Biochemist: One tyrosine catches the eye on this target, an ABM domain-containing protein from Bacteroidota: it sits in a loop beside a greasy helical surface, and the binder, a nanobody, meets it backbone to backbone. Here are the two chains, each numbered sequentially from its first residue.
Target sequence: MSFLSTIRLHASVSIKPENWDKFQQMVSKVKNIVASEEPGNVLTHETYYHENSFDCLIVEAYANENAFLEHLKKIQPLMNQYTINWNVNRMELCGLLSAETVSILKESVKEGEFIFYDKIF
Starting binder sequence: QVQLQESGGGLVQPGGSLRLSCAASGRISRAYLMSWFRQAPGKEREFVAVAVRFLGATFYADSVQGRFTVSRDDAKNTVYLQMNSLKPEDTAVYYCAILPFGATIDQVRYWGQGTQVTVSS

Folding the sequences together gives this model.
Amino acid sequence: MSFLSTIRLHASVSIKPENWDKFQQMVSKVKNIVASEEPGNVLTHETYYHENSFDCLIVEAYANENAFLEHLKKIQPLMNQYTINWNVNRMELCGLLSAETVSILKESVKEGEFIFYDKIF
Amino acid sequence: QVQLQESGGGLVQPGGSLRLSCAASGRISRAYLMSWFRQAPGKEREFVAVAVRFLGATFYADSVQGRFTVSRDDAKNTVYLQMNSLKPEDTAVYYCAILPFGATIDQVRYWGQGTQVTVSS
């Protein structure tokens, strides 16, 4: 039943133009981290941008909560090293997650919207 | 409304040890990280170490890995940095920081005042 535990995350972010190159570097390093994770843990990790703007959509999916938490462990040192100065406008978190994990992600969004969606059935 | 007070800095010879402490006033959510940064004269502030309580993990900059250890005393609301095998390159002002999970350095919520560490023969 592990396939029923899929965790999904969508984040809409705005990047300041002066930080665009640095943001792209960070995205590239995240791809390398994802490639090193346990096979099957990260189902999707993709970053899309809207042409003629610096608005991005980050789309993530994980096999279960443990897979999500292991990913968070691997990216934290990378995030500490960057000065991106981005705005998280909206974060949507979906799936079967502990209240603690939901709270942690909610608190990571300072001024934007955070919405948690439980699974029907 | 959180105040951070670092202590334990000083002058030490190469190869020596120091233990830094950072006491926080007020309640800190488990969603926040307590981290150490440092700034040498003429350089940018850089990541040193972080303890991530909800993940049960600690992370270090490459330059200090194996020499420095970060730990927490939750009862005292205090984070420590044990610094062994100190080198002249470790000379800096060391800052304690509180930041949300996933934050880049520019999103630090609270900085301490800093404590000077000087490694000199």
What should a reader know before the first swap?

Structural biologist: That tyrosine is the target's Tyr82, paired with the binder's Ile105. Nearby, the binder's Phe54, Leu55, Phe59 and Phe101 cover target helices around Leu72, Lys73, Gln76 and Ile104. At the edge, the binder's Arg30 pairs with the target's Glu100. All of this is computation: the structures are models, and every change in binding is a prediction, not a measurement.

Biochemist: Trial 1 makes two swaps, F54E and D106W. Phe54 packs on the target's Ile104. Asp106 packs on Thr83 and Asn85, and its side chain hydrogen-bonds to the backbone of Asn85. How would you characterise the binding outcome?

Structural biologist: Severely impaired binding, by prediction. The model no longer places the binder confidently, so no new contacts can be read. Glutamate puts charge where a greasy ring met isoleucine, and tryptophan is far bulkier than aspartate. Either could be to blame. The working design stays as it was.

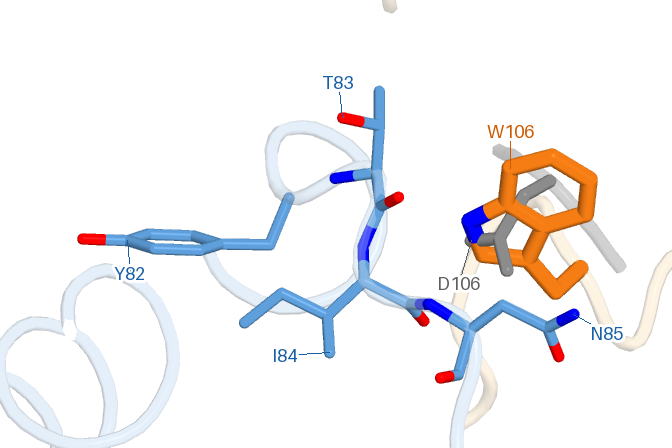
Close-up of D106W near the target's Tyr82, Thr83, Ile84 and Asn85, with the old side chain gray, the new one orange and the target's residues blue. The close-ups each come from a single predicted structure, whose polar contacts are dashed; the text follows the consensus of the predictions, so the two can differ.

Biochemist: Trial 2 combines A103P and R109T. Ala103 only grazes the target's Gln76, Met79 and Asn80, while Arg109 packs on Lys110 despite their matching charges. What's your best estimate: does the pair strengthen, weaken or preserve binding?

Structural biologist: It weakens it greatly, by this estimate. Again the pose is uncertain. Proline stiffens a backbone, which may disturb this loop, but the pair can't be separated. Neither swap is kept.

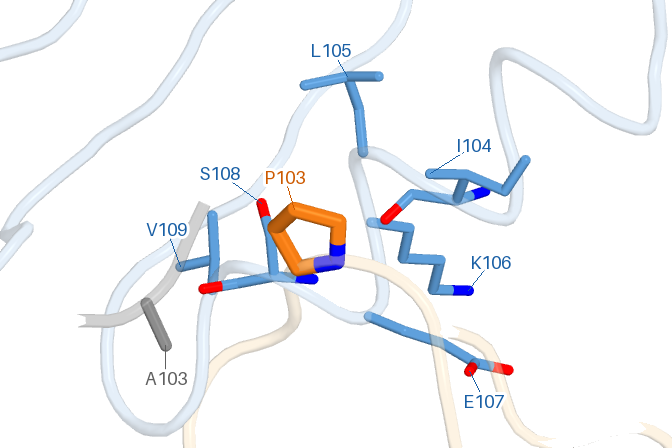
A103P laid onto the earlier design's pose, with the target's Ile104, Leu105, Lys106, Glu107, Ser108 and Val109 drawn.

Biochemist: Trial 3 brings T104S and I105Q. Thr104 packs on the target's Met79, Tyr82 and Ile84. Ile105 packs on Thr83 and makes that backbone pairing with Tyr82. What would you expect these to do to the strength of binding, if anything?

Structural biologist: Probably strengthen it. Ser104 now packs on Thr83 and Ile84, and its side chain hydrogen-bonds to the backbone of Ile84. Gln105 just brushes Tyr82 and Thr83, without the backbone pairing. Elsewhere, Val52 gains Gln76, Leu33 and Phe101 lose it, and Asp106 loses its hydrogen bond. The contact tally doesn't explain the predicted gain. Both swaps join the working design.

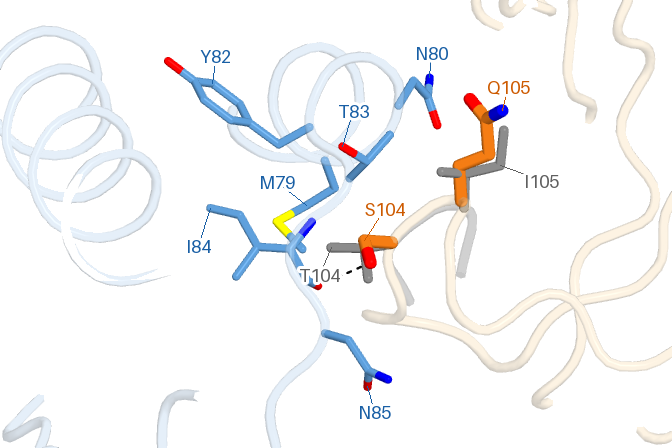
T104S and I105Q beside the target's Met79, Asn80, Tyr82, Thr83, Ile84 and Asn85.

Biochemist: Trial 4 is a lone swap, D106G. In the working design, Asp106 packs on the target's Thr83. What is the expected affinity change?

Structural biologist: An increase. Gly106 has only slight contact with Thr83 and Asn85, but Gln105 now pairs backbone to backbone with Tyr82. Glycine is the most flexible residue, so it may let the loop settle into that pairing. The swap is carried forward.

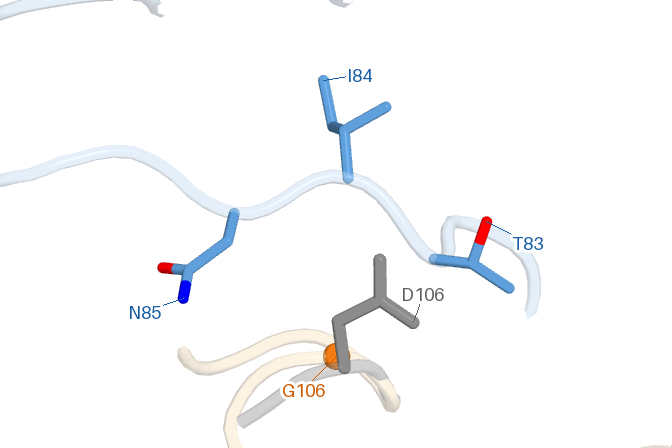
D106G beside the target's Thr83, Ile84 and Asn85.

Biochemist: Trial 5 makes Y32E and L33D together. Tyr32 lightly touches the target's Glu107, and Leu33 lightly touches Gln76. Which bin: stronger binder, weaker binder, or no change?

Structural biologist: Stronger binder, according to the prediction. Glu32 forms a salt bridge with the target's Lys110, while Asp33 has no steady target contact. Opposite charges attract, so Glu32 is the likelier contributor, though the pair was never split. Both stay in the working design.

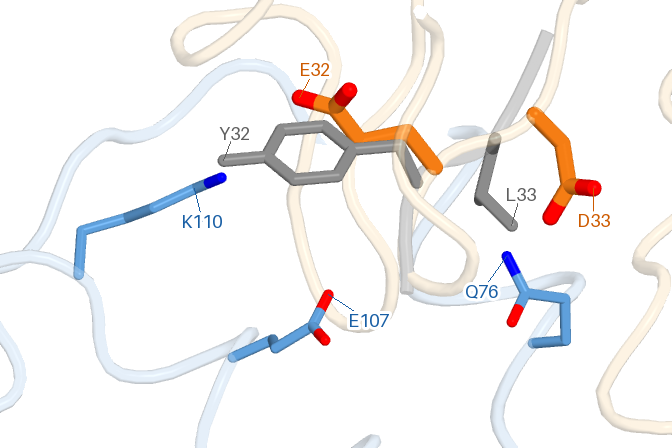
Y32E and L33D near the target's Gln76, Glu107 and Lys110.

Biochemist: Trial 6 proposes E32R with S104R. Glu32 holds the salt bridge to Lys110. Ser104 packs on Thr83 and hydrogen-bonds through its side chain to the backbone of Ile84. Beneficial, detrimental, or neutral?

Structural biologist: Detrimental, and strongly so in the prediction. No trustworthy pose emerges. Arg32 would bring positive charge towards a lysine, and Arg104 is much larger than serine; both are plausible causes, neither isolated. The working design keeps Glu32 and Ser104.

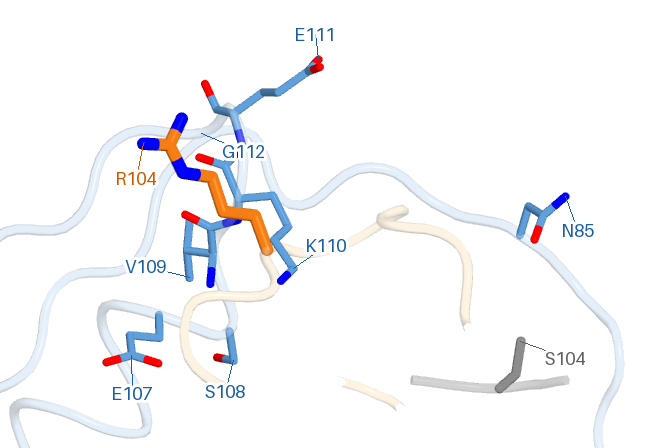
S104R laid onto the earlier design's pose, with the target's Asn85, Glu107, Ser108, Val109, Lys110, Glu111 and Gly112 drawn.

Biochemist: Trial 7 changes one residue, A57L. Ala57 has no steady contact with the target. How would you characterise the binding outcome?

Structural biologist: Impaired binding, as modelled. Leu57 does pack on the target's Lys73, but Phe59 loses its own packing there. Arg109 also packs on Lys110 again. Perhaps the larger leucine crowds out a better partner for Lys73. Ala57 stays.

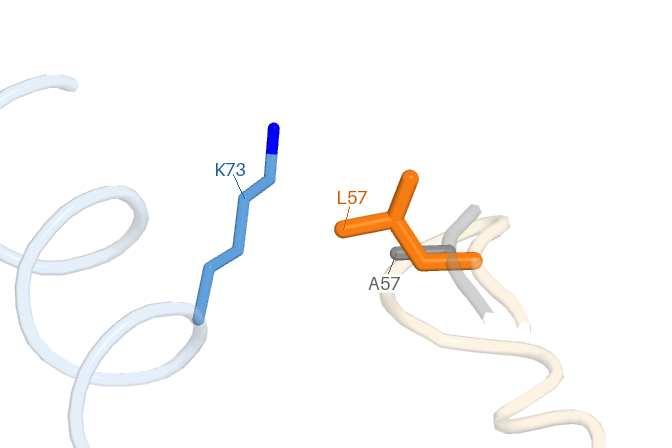
A57L beside the target's Lys73.

Biochemist: Trial 8 joins F101Y and G102D. Phe101 packs on the target's Leu72 and Ile104, and Gly102 makes faint contact with Met79 and Trp86. Would you estimate that this strengthens, weakens or preserves binding?

Structural biologist: Weakens it badly, by this estimate, with no pose firm enough to interpret. Tyrosine adds a polar hydroxyl and aspartate a charge, both beside largely nonpolar residues. That may be costly, but the swaps share the blame. Phe101 and Gly102 remain.

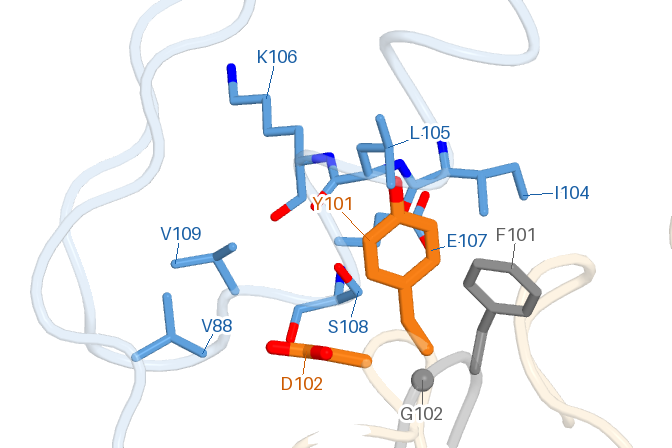
F101Y and G102D laid onto the earlier design's pose, with the target's Val88, Ile104, Leu105, Lys106, Glu107, Ser108 and Val109 drawn.

Biochemist: Trial 9 has three swaps: F54W, L55S and F101W. Phe54 now packs on the target's Leu69, Glu100, Thr101 and Ile104. Leu55 covers Leu72 and Lys73, and Phe101 covers Leu72 and Ile104. What would you expect them to do to binding?

Structural biologist: Probably weaken it a great deal. The binding pose becomes unreliable. Two tryptophans are bulkier than the phenylalanines they replace, and serine gives up leucine's greasy surface. Which matters most is unknown. None is adopted.

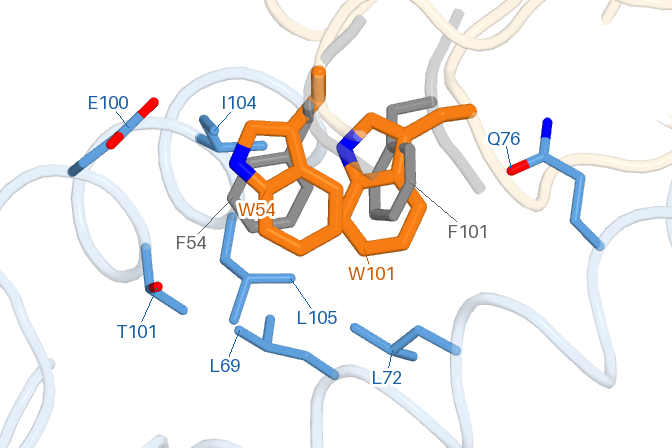
F54W and F101W among the target's Leu69, Leu72, Gln76, Glu100, Thr101, Ile104 and Leu105.

Biochemist: Trial 10 also has three: R30P, G102L and G106D. Arg30 packs on the target's Glu100 and Ile104 and holds a salt bridge to Glu100. Gly102 grazes Met79 and Trp86; Gly106 grazes Thr83 and Asn85. What is the expected affinity change?

Structural biologist: An increase. Pro30 keeps only a light touch on Ile104, so the salt bridge goes. Leu102 packs on Gln76 and Met79, and Asp106 packs on Thr83. Elsewhere, Phe47 reaches Gln81, Ala103's backbone hydrogen-bonds to Asn80, and Ser104 packs on Asn80 but gives up its bond to Ile84. Ala31 loses Ile104. Greasy leucine meeting methionine is a plausible help, though no swap is isolated. All three enter the working design.

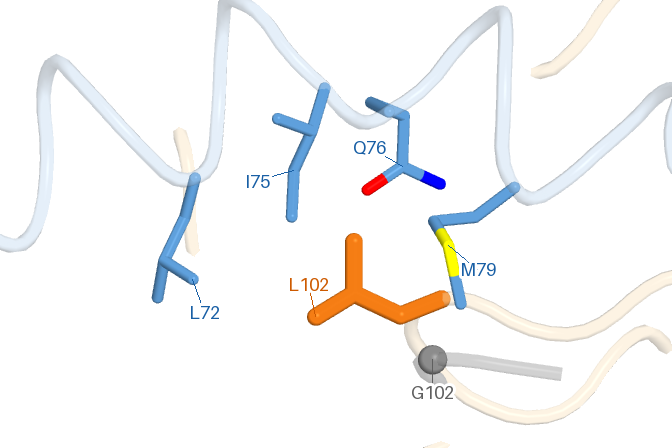
G102L beside the target's Leu72, Ile75, Gln76 and Met79.

Biochemist: Trial 11 offers P30R, L99G and Q105I. Pro30 skims the target's Ile104, Leu99 skims Asn80, and Gln105 skims Thr83. Stronger binder, weaker binder, or no change?

Structural biologist: Weaker binder, by a wide predicted margin. Arg30 regains the salt bridge to Glu100 and Ile105 packs on Thr83, yet Gly99 has no steady contact. Ser104 loses both its packing on Asn80 and its hydrogen bond to the backbone of Tyr82. Losing leucine's bulk at 99 may unsettle the loop, but that is only one candidate. The working design is unchanged.

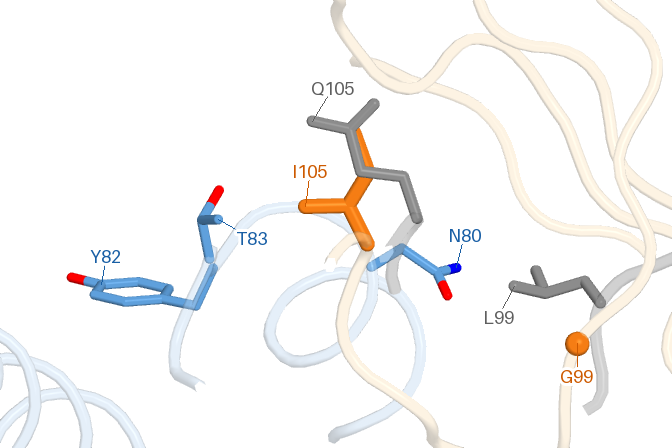
L99G and Q105I near the target's Asn80, Tyr82 and Thr83.

Biochemist: Trial 12 pairs L55H with F59Y. Leu55 packs on the target's Leu72 and Lys73; Phe59 packs on Lys73, Gln76 and Pro77. Beneficial, detrimental, or neutral?

Structural biologist: Detrimental, by prediction. His55 keeps Lys73 but loses Leu72. Tyr59 keeps all three partners and adds a side-chain hydrogen bond to the backbone of Lys73. Histidine is more polar than leucine, so it may suit Leu72 less well, though the two swaps came together. Leu55 and Phe59 stay.

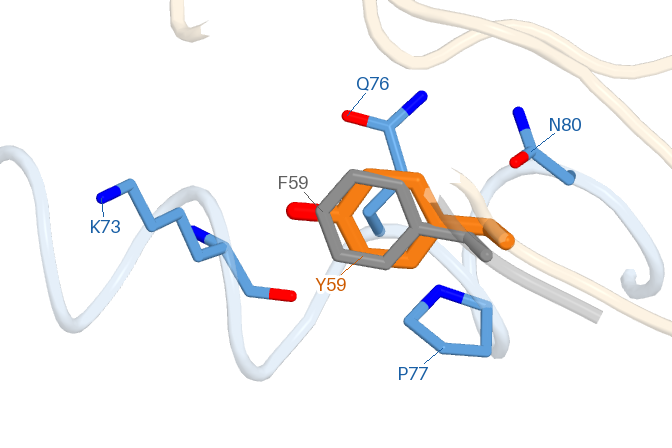
F59Y beside the target's Lys73, Gln76, Pro77 and Asn80.

Biochemist: Trial 13 is S104N alone. Ser104 packs on the target's Asn80, and its side chain hydrogen-bonds to the backbone of Tyr82. How would you characterise the outcome?

Structural biologist: Essentially unchanged binding, in the model. Asn104 keeps both interactions and also packs on Tyr82. Both side chains are polar and uncharged, which may be why either serves. With no clear gain, serine is retained.

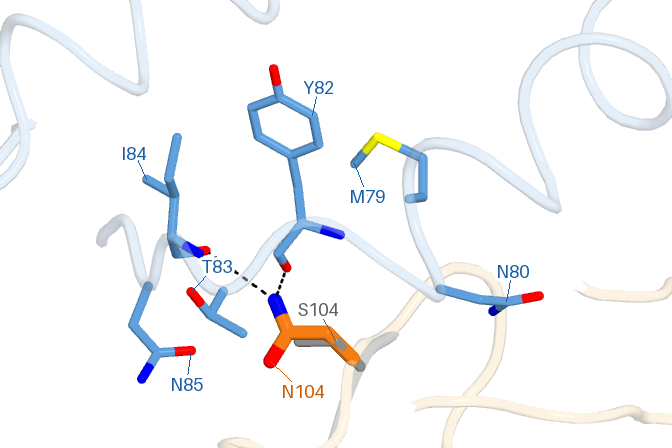
S104N among the target's Met79, Asn80, Tyr82, Thr83, Ile84 and Asn85.

Biochemist: Trial 14 is G56D, at a position with no steady target contact. Does it strengthen, weaken or preserve binding, at your best estimate?

Structural biologist: Preserves it, more or less, by this estimate. Asp56 makes no steady contact either, so the added charge probably has little to act on. Gly56 stays.

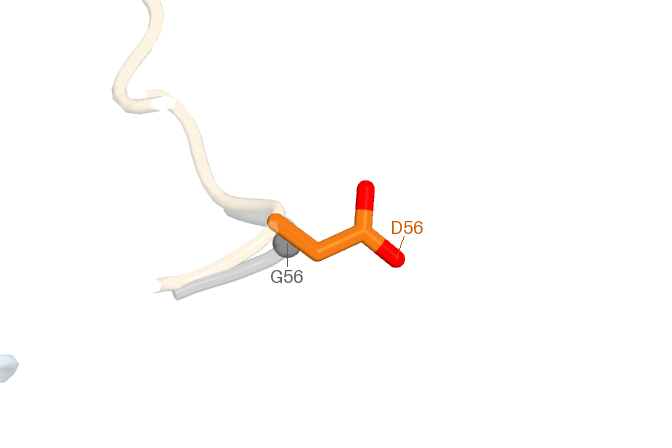
G56D, with no target residue close enough to be drawn.

Biochemist: Trial 15 combines F54Q and L99Y. Phe54 packs on the target's Leu69, Glu100, Thr101 and Ile104, while Leu99 barely reaches Asn80. What would you expect for binding?

Structural biologist: Probably much weaker. Gln54 retains only Ile104. Tyr99 packs on and hydrogen-bonds to Asn80, and Gln105 gains Thr83 and a side-chain bond to the backbone of Asn80. But Phe47 loses Gln81, and Leu102 loses Gln76 and Met79. Polar glutamine is a poor stand-in for a greasy ring, a likely factor but not an isolated one. Neither swap is kept.

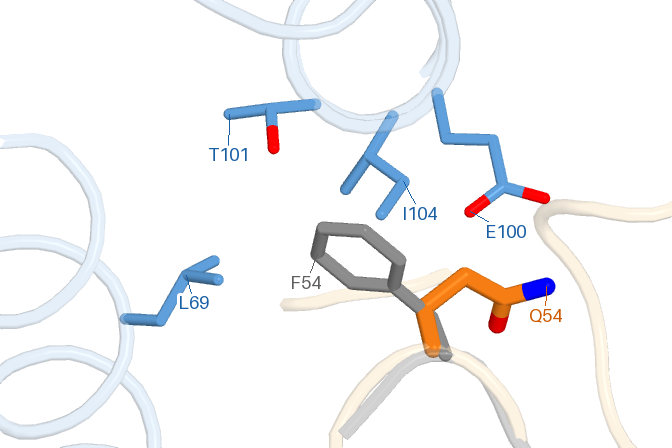
F54Q beside the target's Leu69, Glu100, Thr101 and Ile104.

Biochemist: Which design stands as the overall best, then?

Structural biologist: The one that came out of trial 10. It differs from the start by R30P, Y32E, L33D, G102L, T104S and I105Q; position 106 went to glycine and back to aspartate. It is predicted to bind far better than the start, with a confidently modelled interface.
Final binder sequence: QVQLQESGGGLVQPGGSLRLSCAASGRISPAEDMSWFRQAPGKEREFVAVAVRFLGATFYADSVQGRFTVSRDDAKNTVYLQMNSLKPEDTAVYYCAILPFLASQDQVRYWGQGTQVTVSS

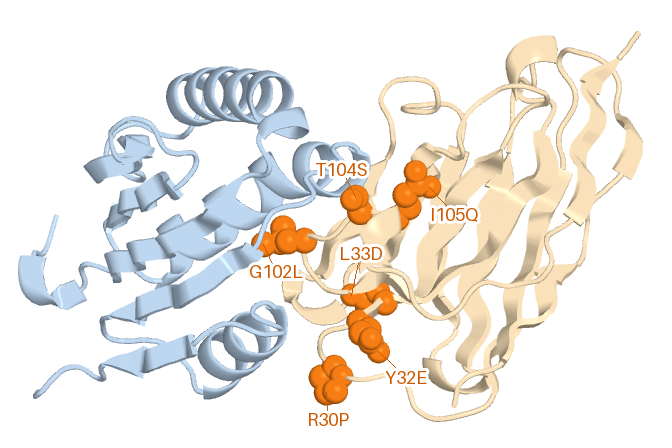
The whole final complex, with the target pale blue, the binder pale orange and the side chains that differ from the start as orange spheres.

Biochemist: So what does this target want from a binder?

Structural biologist: The predictions favor a greasy core. Phe54, Leu55, Phe59 and Phe101 cover the helical surface around Leu69, Leu72, Lys73, Gln76, Pro77 and Ile104, and Leu102 adds Gln76 and Met79. Every trial that altered 54, 55, 59 or 101 lost ground, whether the newcomer was charged, polar or simply larger, though always in company.

Biochemist: And around that core?

Structural biologist: By the Tyr82 loop, position 104 favors a small, uncharged polar residue: serine and asparagine look equivalent, while arginine appeared only in a failing pair. Gln105 is worth keeping, with less certainty. At 106, both aspartate and glycine feature in improved designs; tryptophan appeared only in a losing pair. Near Lys110, an acid at 32 makes sense.

Biochemist: What should be avoided?

Structural biologist: Bulk at 57, which is the clearest warning because A57L was tested alone. Be wary of proline at 103 and of altering Leu99, though neither was isolated. And don't chase single contacts: the salt bridge from Arg30 to Glu100 vanished in a predicted improvement, and its return didn't rescue trial 11. Position 56 seems tolerant, at least of aspartate. Whether any of these designs really binds remains unknown.